# Side-chain requirements of a minibinder against the thioesterase YigI

The target was YigI, a medium/long-chain acyl-CoA thioesterase from Pseudomonadota. Its binding site comprised the exposed edge of a β-strand, the helices beside it, and neighbouring loops, including those at both ends of the chain.

Target sequence: MHASLQQARQVLAEQAFSALLGTELLEYQREKAVLRLKVKDDLRQQYGFVHGGVLSYLADNALAFAGGTVLEPLVFSSEFKINYLRPAGGDTLLAEATVIHAGRNQAVVRCDIYDCREEQRKLCVAAQGTIVRSPPPAN

Starting binder, 72 residues: QTIVYPPVPGLSEEVDRKVKDHLLRRYVDGIPSSDEAARAELRAIIAEVEAEAGDNENIQELLAYLREILAA

Predicted starting complex, target first:
Amino acid sequence: MHASLQQARQVLAEQAFSALLGTELLEYQREKAVLRLKVKDDLRQQYGFVHGGVLSYLADNALAFAGGTVLEPLVFSSEFKINYLRPAGGDTLLAEATVIHAGRNQAVVRCDIYDCREEQRKLCVAAQGTIVRSPPPAN
Amino acid sequence: QTIVYPPVPGLSEEVDRKVKDHLLRRYVDGIPSSDEAARAELRAIIAEVEAEAGDNENIQELLAYLREILAA
């Protein structure tokens, strides 16, 4: 069993940087977390696309929340790889993270980010990372 | 690096925060498992968690984890 959606939203709200960006948690269930970010103009780079740093933040956070559905009590993103597949020029980002594998002290998690405009959504990021329970019991 | 700390289902907010604060401090400060002050603090936290555990499987799993940290 894991924390409720409401409890996970409280964790998100306590992240000052997420509050600054306006990130929302839409789903939080075993092996899955979904974050949404409505793109403010300040998050865009000089050509109007979402800055890569925002995409990296969103992937990192989504991976960690999904890992938090299968690991307790304190989890960290250890590493992730991100592929920026296409420019994100839409109004909303949807980050869908799913657990690929959960061990006792670590989880491998995938995150796909969709760039959303009106009724269209396009995959703009593919990411995968390792979420760890810390501190480890040994060493 | 992102840190996430979802509440343990059934554990009181006060005790849940004590657990997380202790574990985060060990991580951030690089406190070795042999540190006697940290071990004493962890024993006290384990006692508080035990008092709330009952048959709750999530809290029992937390206890097992905390006891492994203490045993290291």

In the starting model, binder residues 2–5 formed a strand paired with the backbone of target V75 and S77. The binder's first and third helices lay against target P73, L74, F76 and the C-terminal loop.

All structures and outcomes described here were computed, and none was measured experimentally. Each mutant was made from, and compared with, the template, meaning the best design up to that point. Substitutions always refer to the binder.

## 1. I3->R + V8->G

The mutant I3->R + V8->G scored far below the template. In the binder strand, I3 had rested against target L74 and F76, while loop residue V8 only grazed target E72 and P73. No reliable complex was predicted afterwards. A charge beside hydrophobic side chains could have been responsible, as could a loop loosened by glycine.

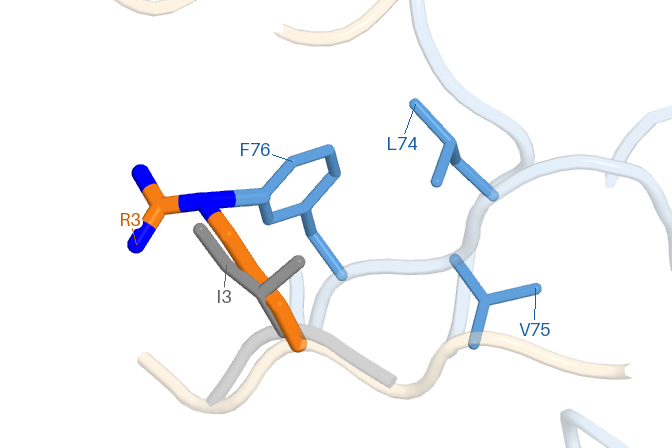
Binder I3->R beside target L74, V75 and F76, with the old side chain in gray, the new in orange and target residues in blue. These views use one predicted model apiece and draw its polar contacts as dashes; some don't hold up in repeat predictions, and the text doesn't count them.

## 2. L24->E

The predicted effect of L24->E was negative. From the first helix, leucine had touched target L74 and F76, whereas the glutamate mutant could not be placed with confidence. This nonpolar patch probably offered nothing to repay the cost of stripping water from a carboxylate.

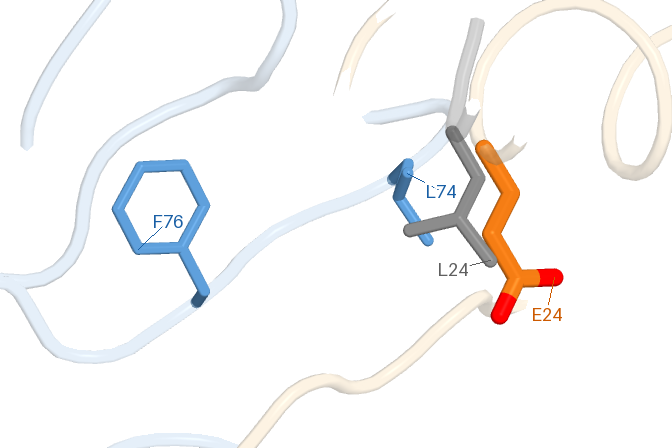
Binder L24->E with target L74 and F76.

## 3. Y27->T

Y27->T ranked about level with the template, which was kept. The first-helix tyrosine had lain against target F76 and S134; threonine still reached F76 and hydrogen-bonded to S134. Binder K20 also met target P73, and binder E61 formed a salt bridge with target R133. These gains may have offset the loss of the ring.

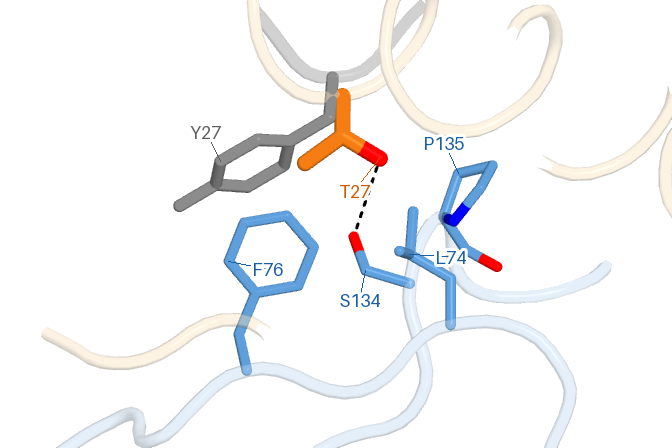
Binder Y27->T among target L74, F76, S134 and P135.

## 4. Y65->M

Y65->M underperformed in silico. This third-helix tyrosine had contacted target P73, R133 and P137 and hydrogen-bonded to the backbone of S134 and P135. With methionine, the binder's placement became uncertain, suggesting that the ring, its hydroxyl or both had helped to hold the target's C-terminal loop.

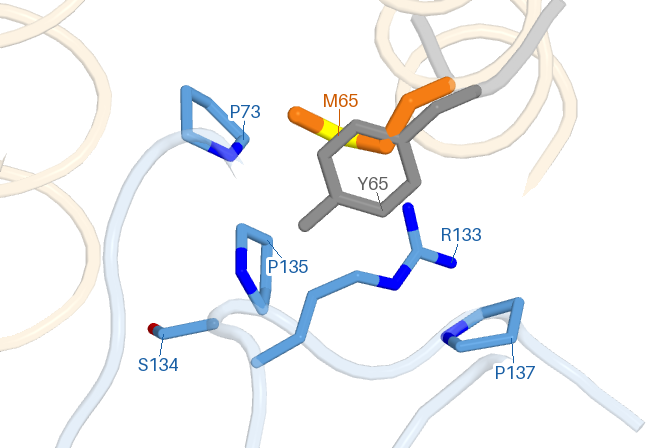
Binder Y65->M with target P73, R133, S134, P135 and P137.

## 5. V4->L + L23->I

Together, V4->L + L23->I made little predicted difference and were not adopted. Strand residue L4 kept valine's contacts with target A64, F65 and V75, while position 23 in the first helix exchanged target P73 and P135 for L74. Binder Y5 shifted from target V11 and E14 to P73, and binder L24 left target F76. Both substitutions preserved hydrophobicity, although opposing effects could have cancelled.

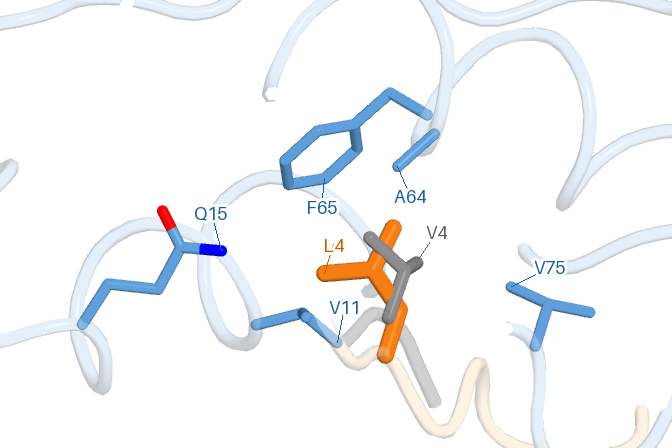
Binder V4->L near target V11, Q15, A64, F65 and V75.

## 6. L62->F + A72->V

L62->F + A72->V came out behind in the prediction. L62, in the third helix, had touched target P73, whereas the terminal A72 had no lasting contact. The mutant yielded no dependable pose. Crowding by the larger ring was a plausible cause, but it was not tested separately.

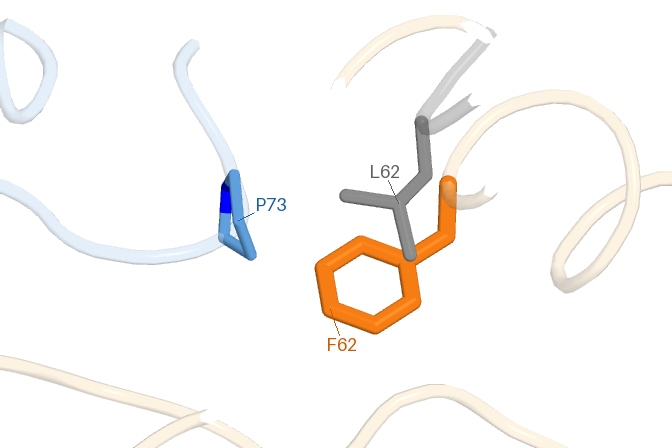
Binder L62->F beside target P73.

## 7. A72->K

With A72->K, the ranking was essentially unchanged and the template stood. Lysine at the binder's C-terminus reached target P137, where alanine had made no persistent contact. A touch between two chain ends, both probably mobile, seemed to be worth little.

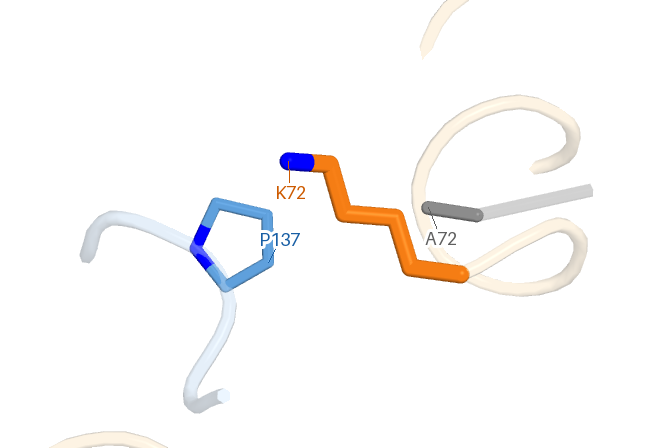
Binder A72->K beside target P137.

## 8. V4->L + D16->N

V4->L + D16->N scored far above the template and replaced it. L4 stayed against target A64 and F65 and kept its backbone hydrogen bond to V75, though not the packing there. Position 16, in the first helix, had no stable target contact before or after. Binder T2 gained a hydrogen bond to target N61, binder L23 reached target L74, and binder Y5 and L24 changed as in mutant 5.

Leucine may have filled the space beside the target helix more fully, yet it had brought no net gain alongside L23->I. Either that substitution had masked its benefit or D16->N contributed here; the contacts did not settle which.

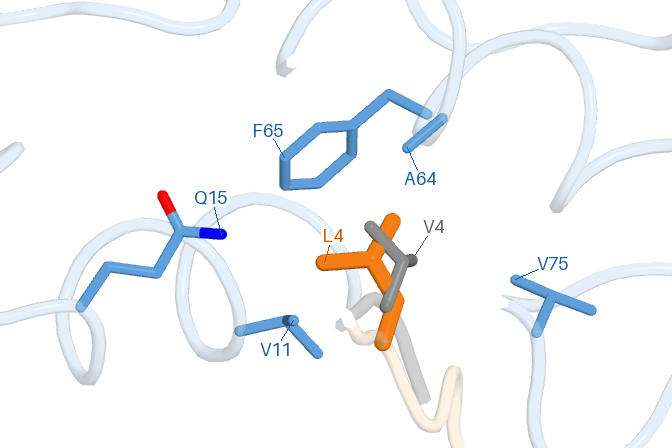
Binder V4->L with target V11, Q15, A64, F65 and V75.

## 9. L23->Y + N58->L

The predicted effect of L23->Y + N58->L was strongly negative. Y23 retained target P73 and L74 but lost P135, while L58 in the third helix touched target M1 as asparagine had. Binder Y65 lost its hydrogen bond to target P135, and both it and binder E68 parted from target P137. The bulkier Y23 may have displaced that loop, although N58->L could have shared responsibility.

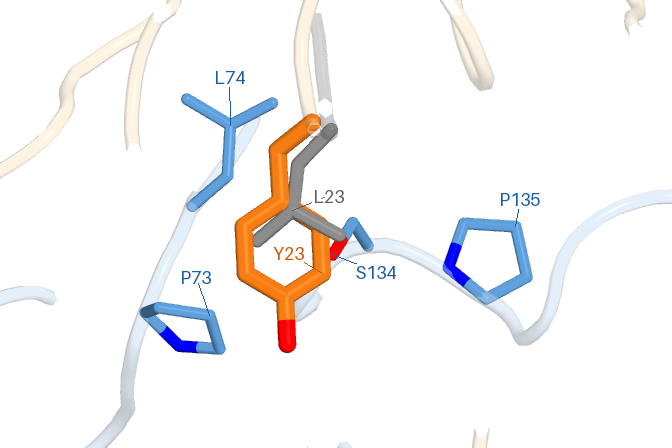
Binder L23->Y among target P73, L74, S134 and P135.

## 10. T2->R + I3->Q

T2->R + I3->Q ranked much lower. Besides pairing through its backbone, T2 had hydrogen-bonded to target D60 and N61, and I3 had covered target L74 and F76. No trustworthy arrangement emerged for the mutant. Arginine was perhaps too large despite the acidic D60 nearby, and glutamine too polar to replace isoleucine.

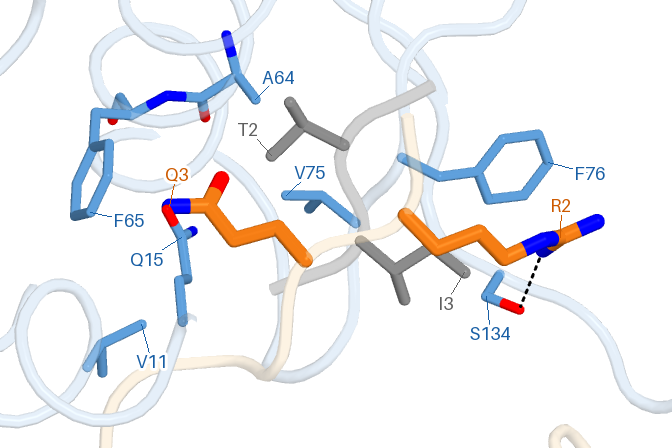
Binder T2->R + I3->Q with target V11, Q15, A64, F65, V75, F76 and S134.

## 11. P6->F

P6->F outperformed the template in silico and was carried forward. Proline, in the loop just after the binder strand, had only skimmed the target. Phenylalanine settled among target A3, A8, V11, Y28, F65, G68 and E72 and made a backbone hydrogen bond with P73. Binder L4 gained target V11 and V75, although binder T2, I3 and P7 shed some contact.

The advantage probably came from filling a largely hydrophobic pocket, and perhaps also from the backbone NH that proline lacks.

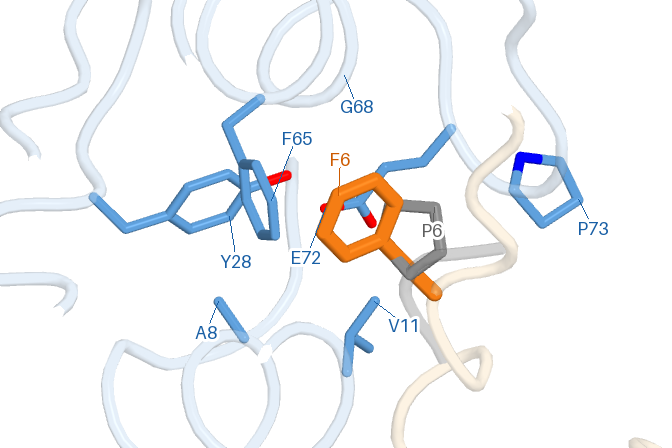
Binder P6->F among target A8, V11, Y28, F65, G68, E72 and P73.

## 12. F6->R + Y65->F

F6->R + Y65->F scored below the template. R6 kept the backbone bond to target P73, hydrogen-bonded to G68 and formed a salt bridge with E72, but gave up the ring's packing. Binder F65 retained target P73 and R133 and added P135 and P137. Polar bonds at position 6 seemed a poor exchange for a filled pocket, though the missing hydroxyl at 65 might also have mattered.

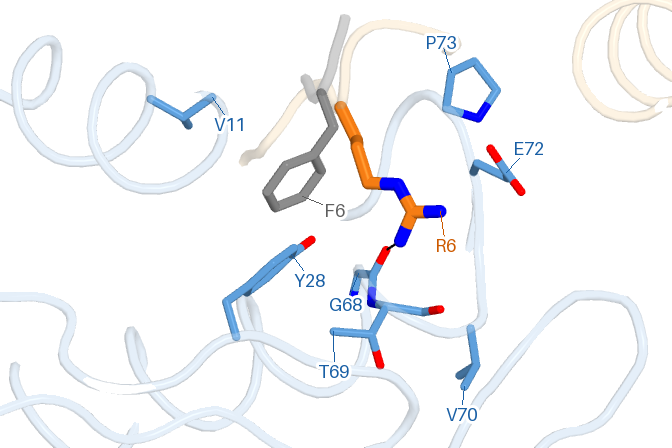
Binder F6->R near target V11, Y28, G68, E72 and P73.

## 13. I3->W + E68->Y

The pair I3->W + E68->Y ranked lower. Tryptophan touched target F76, as isoleucine had, and found no new partner despite its size. In the third helix, Y68 leaned on target R104 in place of glutamate's salt bridge, and binder F6 lost target G68. Either the lost charge pairing or extra bulk in the strand could have explained the decline.

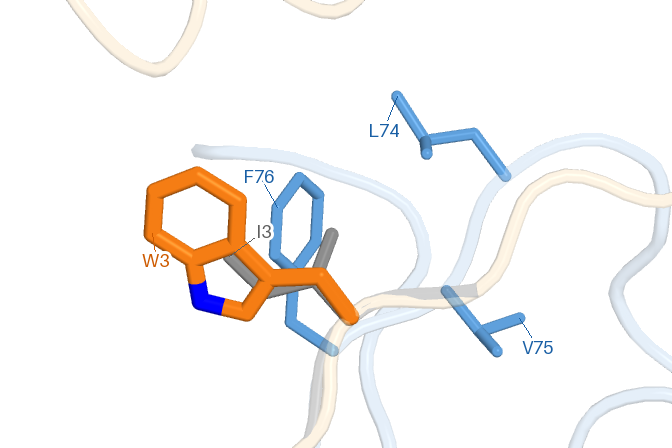
Binder I3->W beside target L74, V75 and F76.

## 14. Y5->F

Y5->F was roughly neutral in the prediction and was not retained. Both rings lay against target P73 and L74 from the end of the binder strand, so the hydroxyl appeared dispensable in this template.

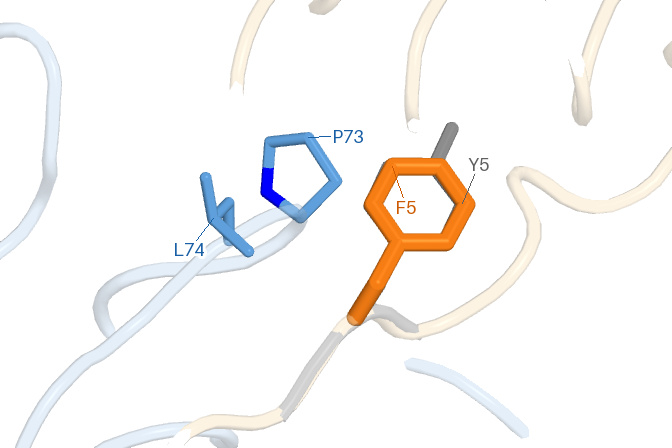
Binder Y5->F with target P73 and L74.

## 15. Q1->T + P9->Y

Q1->T + P9->Y underperformed in silico. At the N-terminus, threonine preserved glutamine's hydrogen bond to the backbone of target S77 and added contact with F76. Loop residue P9 had brushed target H2, A3 and Q7, and tyrosine brushed only Q7. These small changes did not explain the result.

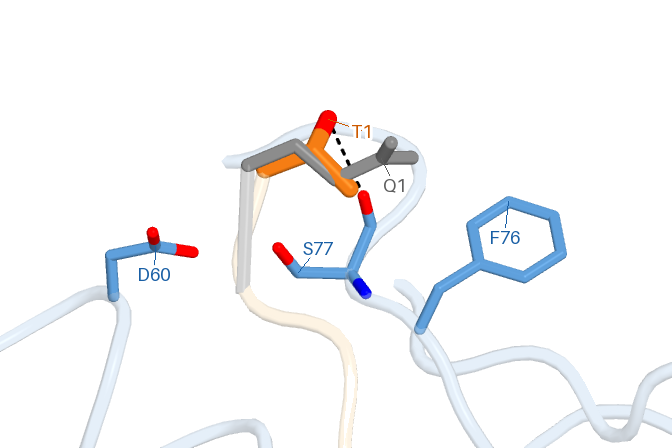
Binder Q1->T near target D60, F76 and S77.

## 16. R17->Q + K20->F

R17->Q + K20->F came out ahead in the prediction and became the template. Neither first-helix position had been in steady contact with the target. Q17 remained free of it, but F20 now rested on target L74, while binder F6 lost target G68. Added hydrophobic cover for L74 was the likelier explanation, although neither substitution was isolated and each removed a positive charge.

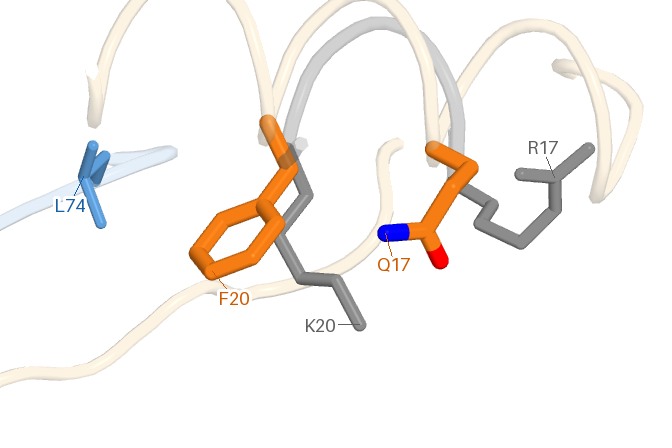
Binder R17->Q + K20->F with target L74.

## 17. L23->A + Y27->I

L23->A + Y27->I fell far behind in the prediction. Alanine scarcely reached target L74, which leucine had covered, and I27 kept target F76 and P135 but lost S134. Binder L24 and E61 also separated from target F76 and M1, respectively. The earlier tolerance of Y27->T pointed towards the truncation of L23, though shrinking both neighbours on the helix face may have compounded the loss.

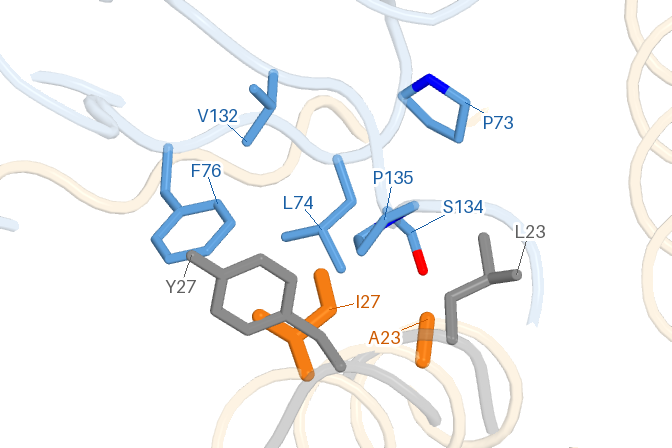
Binder L23->A + Y27->I among target P73, L74, F76, V132, S134 and P135.

## 18. T2->D

T2->D scored far below the template. Threonine's side chain had hydrogen-bonded to target D60. Aspartate maintained the backbone pairing with target S77 and bonded to the backbone of N61, but set its negative charge next to D60. Binder L4 also lost target V11. Replacing a hydrogen-bond donor with a repelling carboxylate was the probable cause.

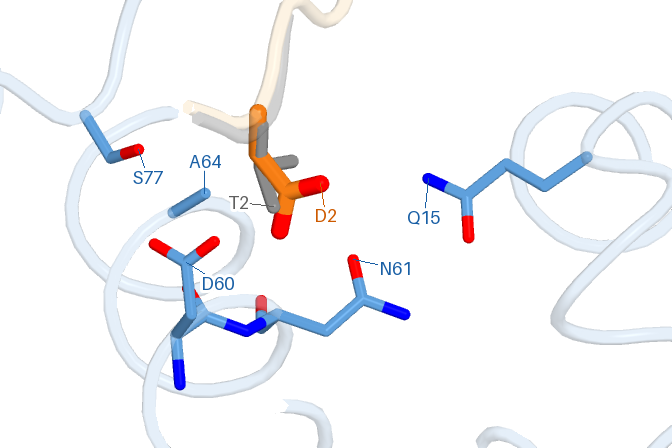
Binder T2->D with target Q15, D60, N61, A64 and S77.

## 19. Y5->Q

For Y5->Q, the predicted effect was large and negative. Tyrosine had covered target P73 and L74, and with glutamine the complex could no longer be modelled reliably. Since phenylalanine had been tolerated, the important feature appeared to be the ring's broad nonpolar surface.

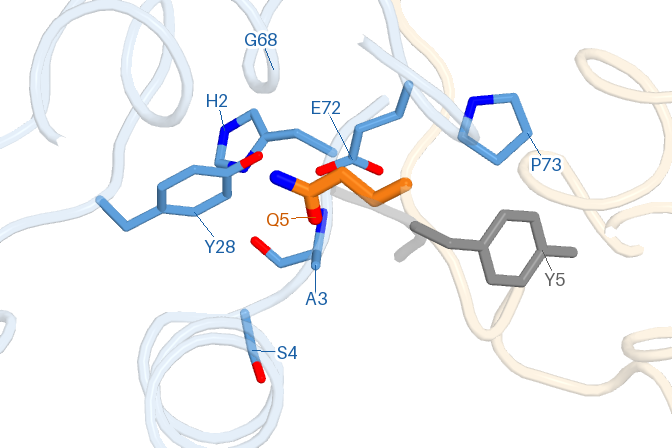
Binder Y5->Q laid onto the earlier design's pose, with target H2, A3, S4, Y28, G68, E72 and P73.

## The final design and the target's preferences

The best design was mutant 16, which carried V4->L + P6->F + D16->N + R17->Q + K20->F. It ranked far higher than the starting binder, and its interface was predicted with confidence.

Final sequence: QTILYFPVPGLSEEVNQKVFDHLLRRYVDGIPSSDEAARAELRAIIAEVEAEAGDNENIQELLAYLREILAA

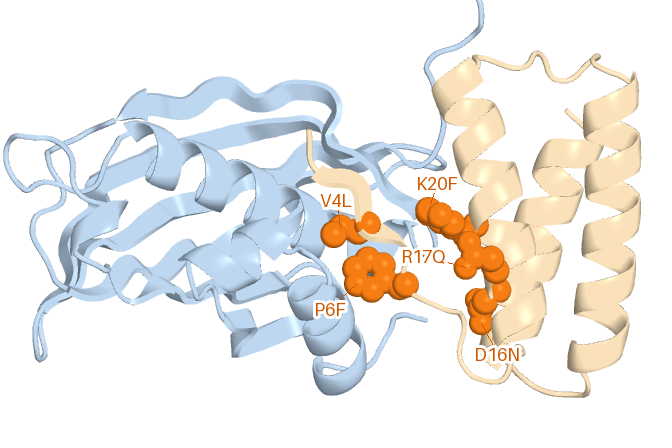
The final complex, with the target in pale blue, the binder in pale orange and side chains that differ from the start as orange spheres.

The predictions favored a binder whose residues 2–6 paired with the backbone of target S77, V75 and P73. Along this segment, they preferred a small hydrogen-bond donor at position 2, facing target D60, and isoleucine at 3, against target F76. Leucine at 4 suited target A64 and F65, an aromatic ring at 5 covered target P73 and L74, and phenylalanine at 6 filled the pocket lined by target V11, Y28 and F65.

In the helices, the favored design placed sizeable hydrophobic residues at binder positions 20, 23 and 24 over target L74 and F76. It also kept leucine at 62 by target P73, tyrosine at 65 by target R133, and glutamate at 68 opposite target R104. Threonine at 27 and lysine at 72 were tolerated.

The clearest things to avoid, each shown by a single substitution, were acidic residues at binder positions 2 and 24 and loss of the ring at 5 or 65. Less certainly, because they came in pairs, the predictions also disfavored arginine at 2 or 6, polar or oversized residues at 3, alanine or tyrosine at 23, and added bulk at 62.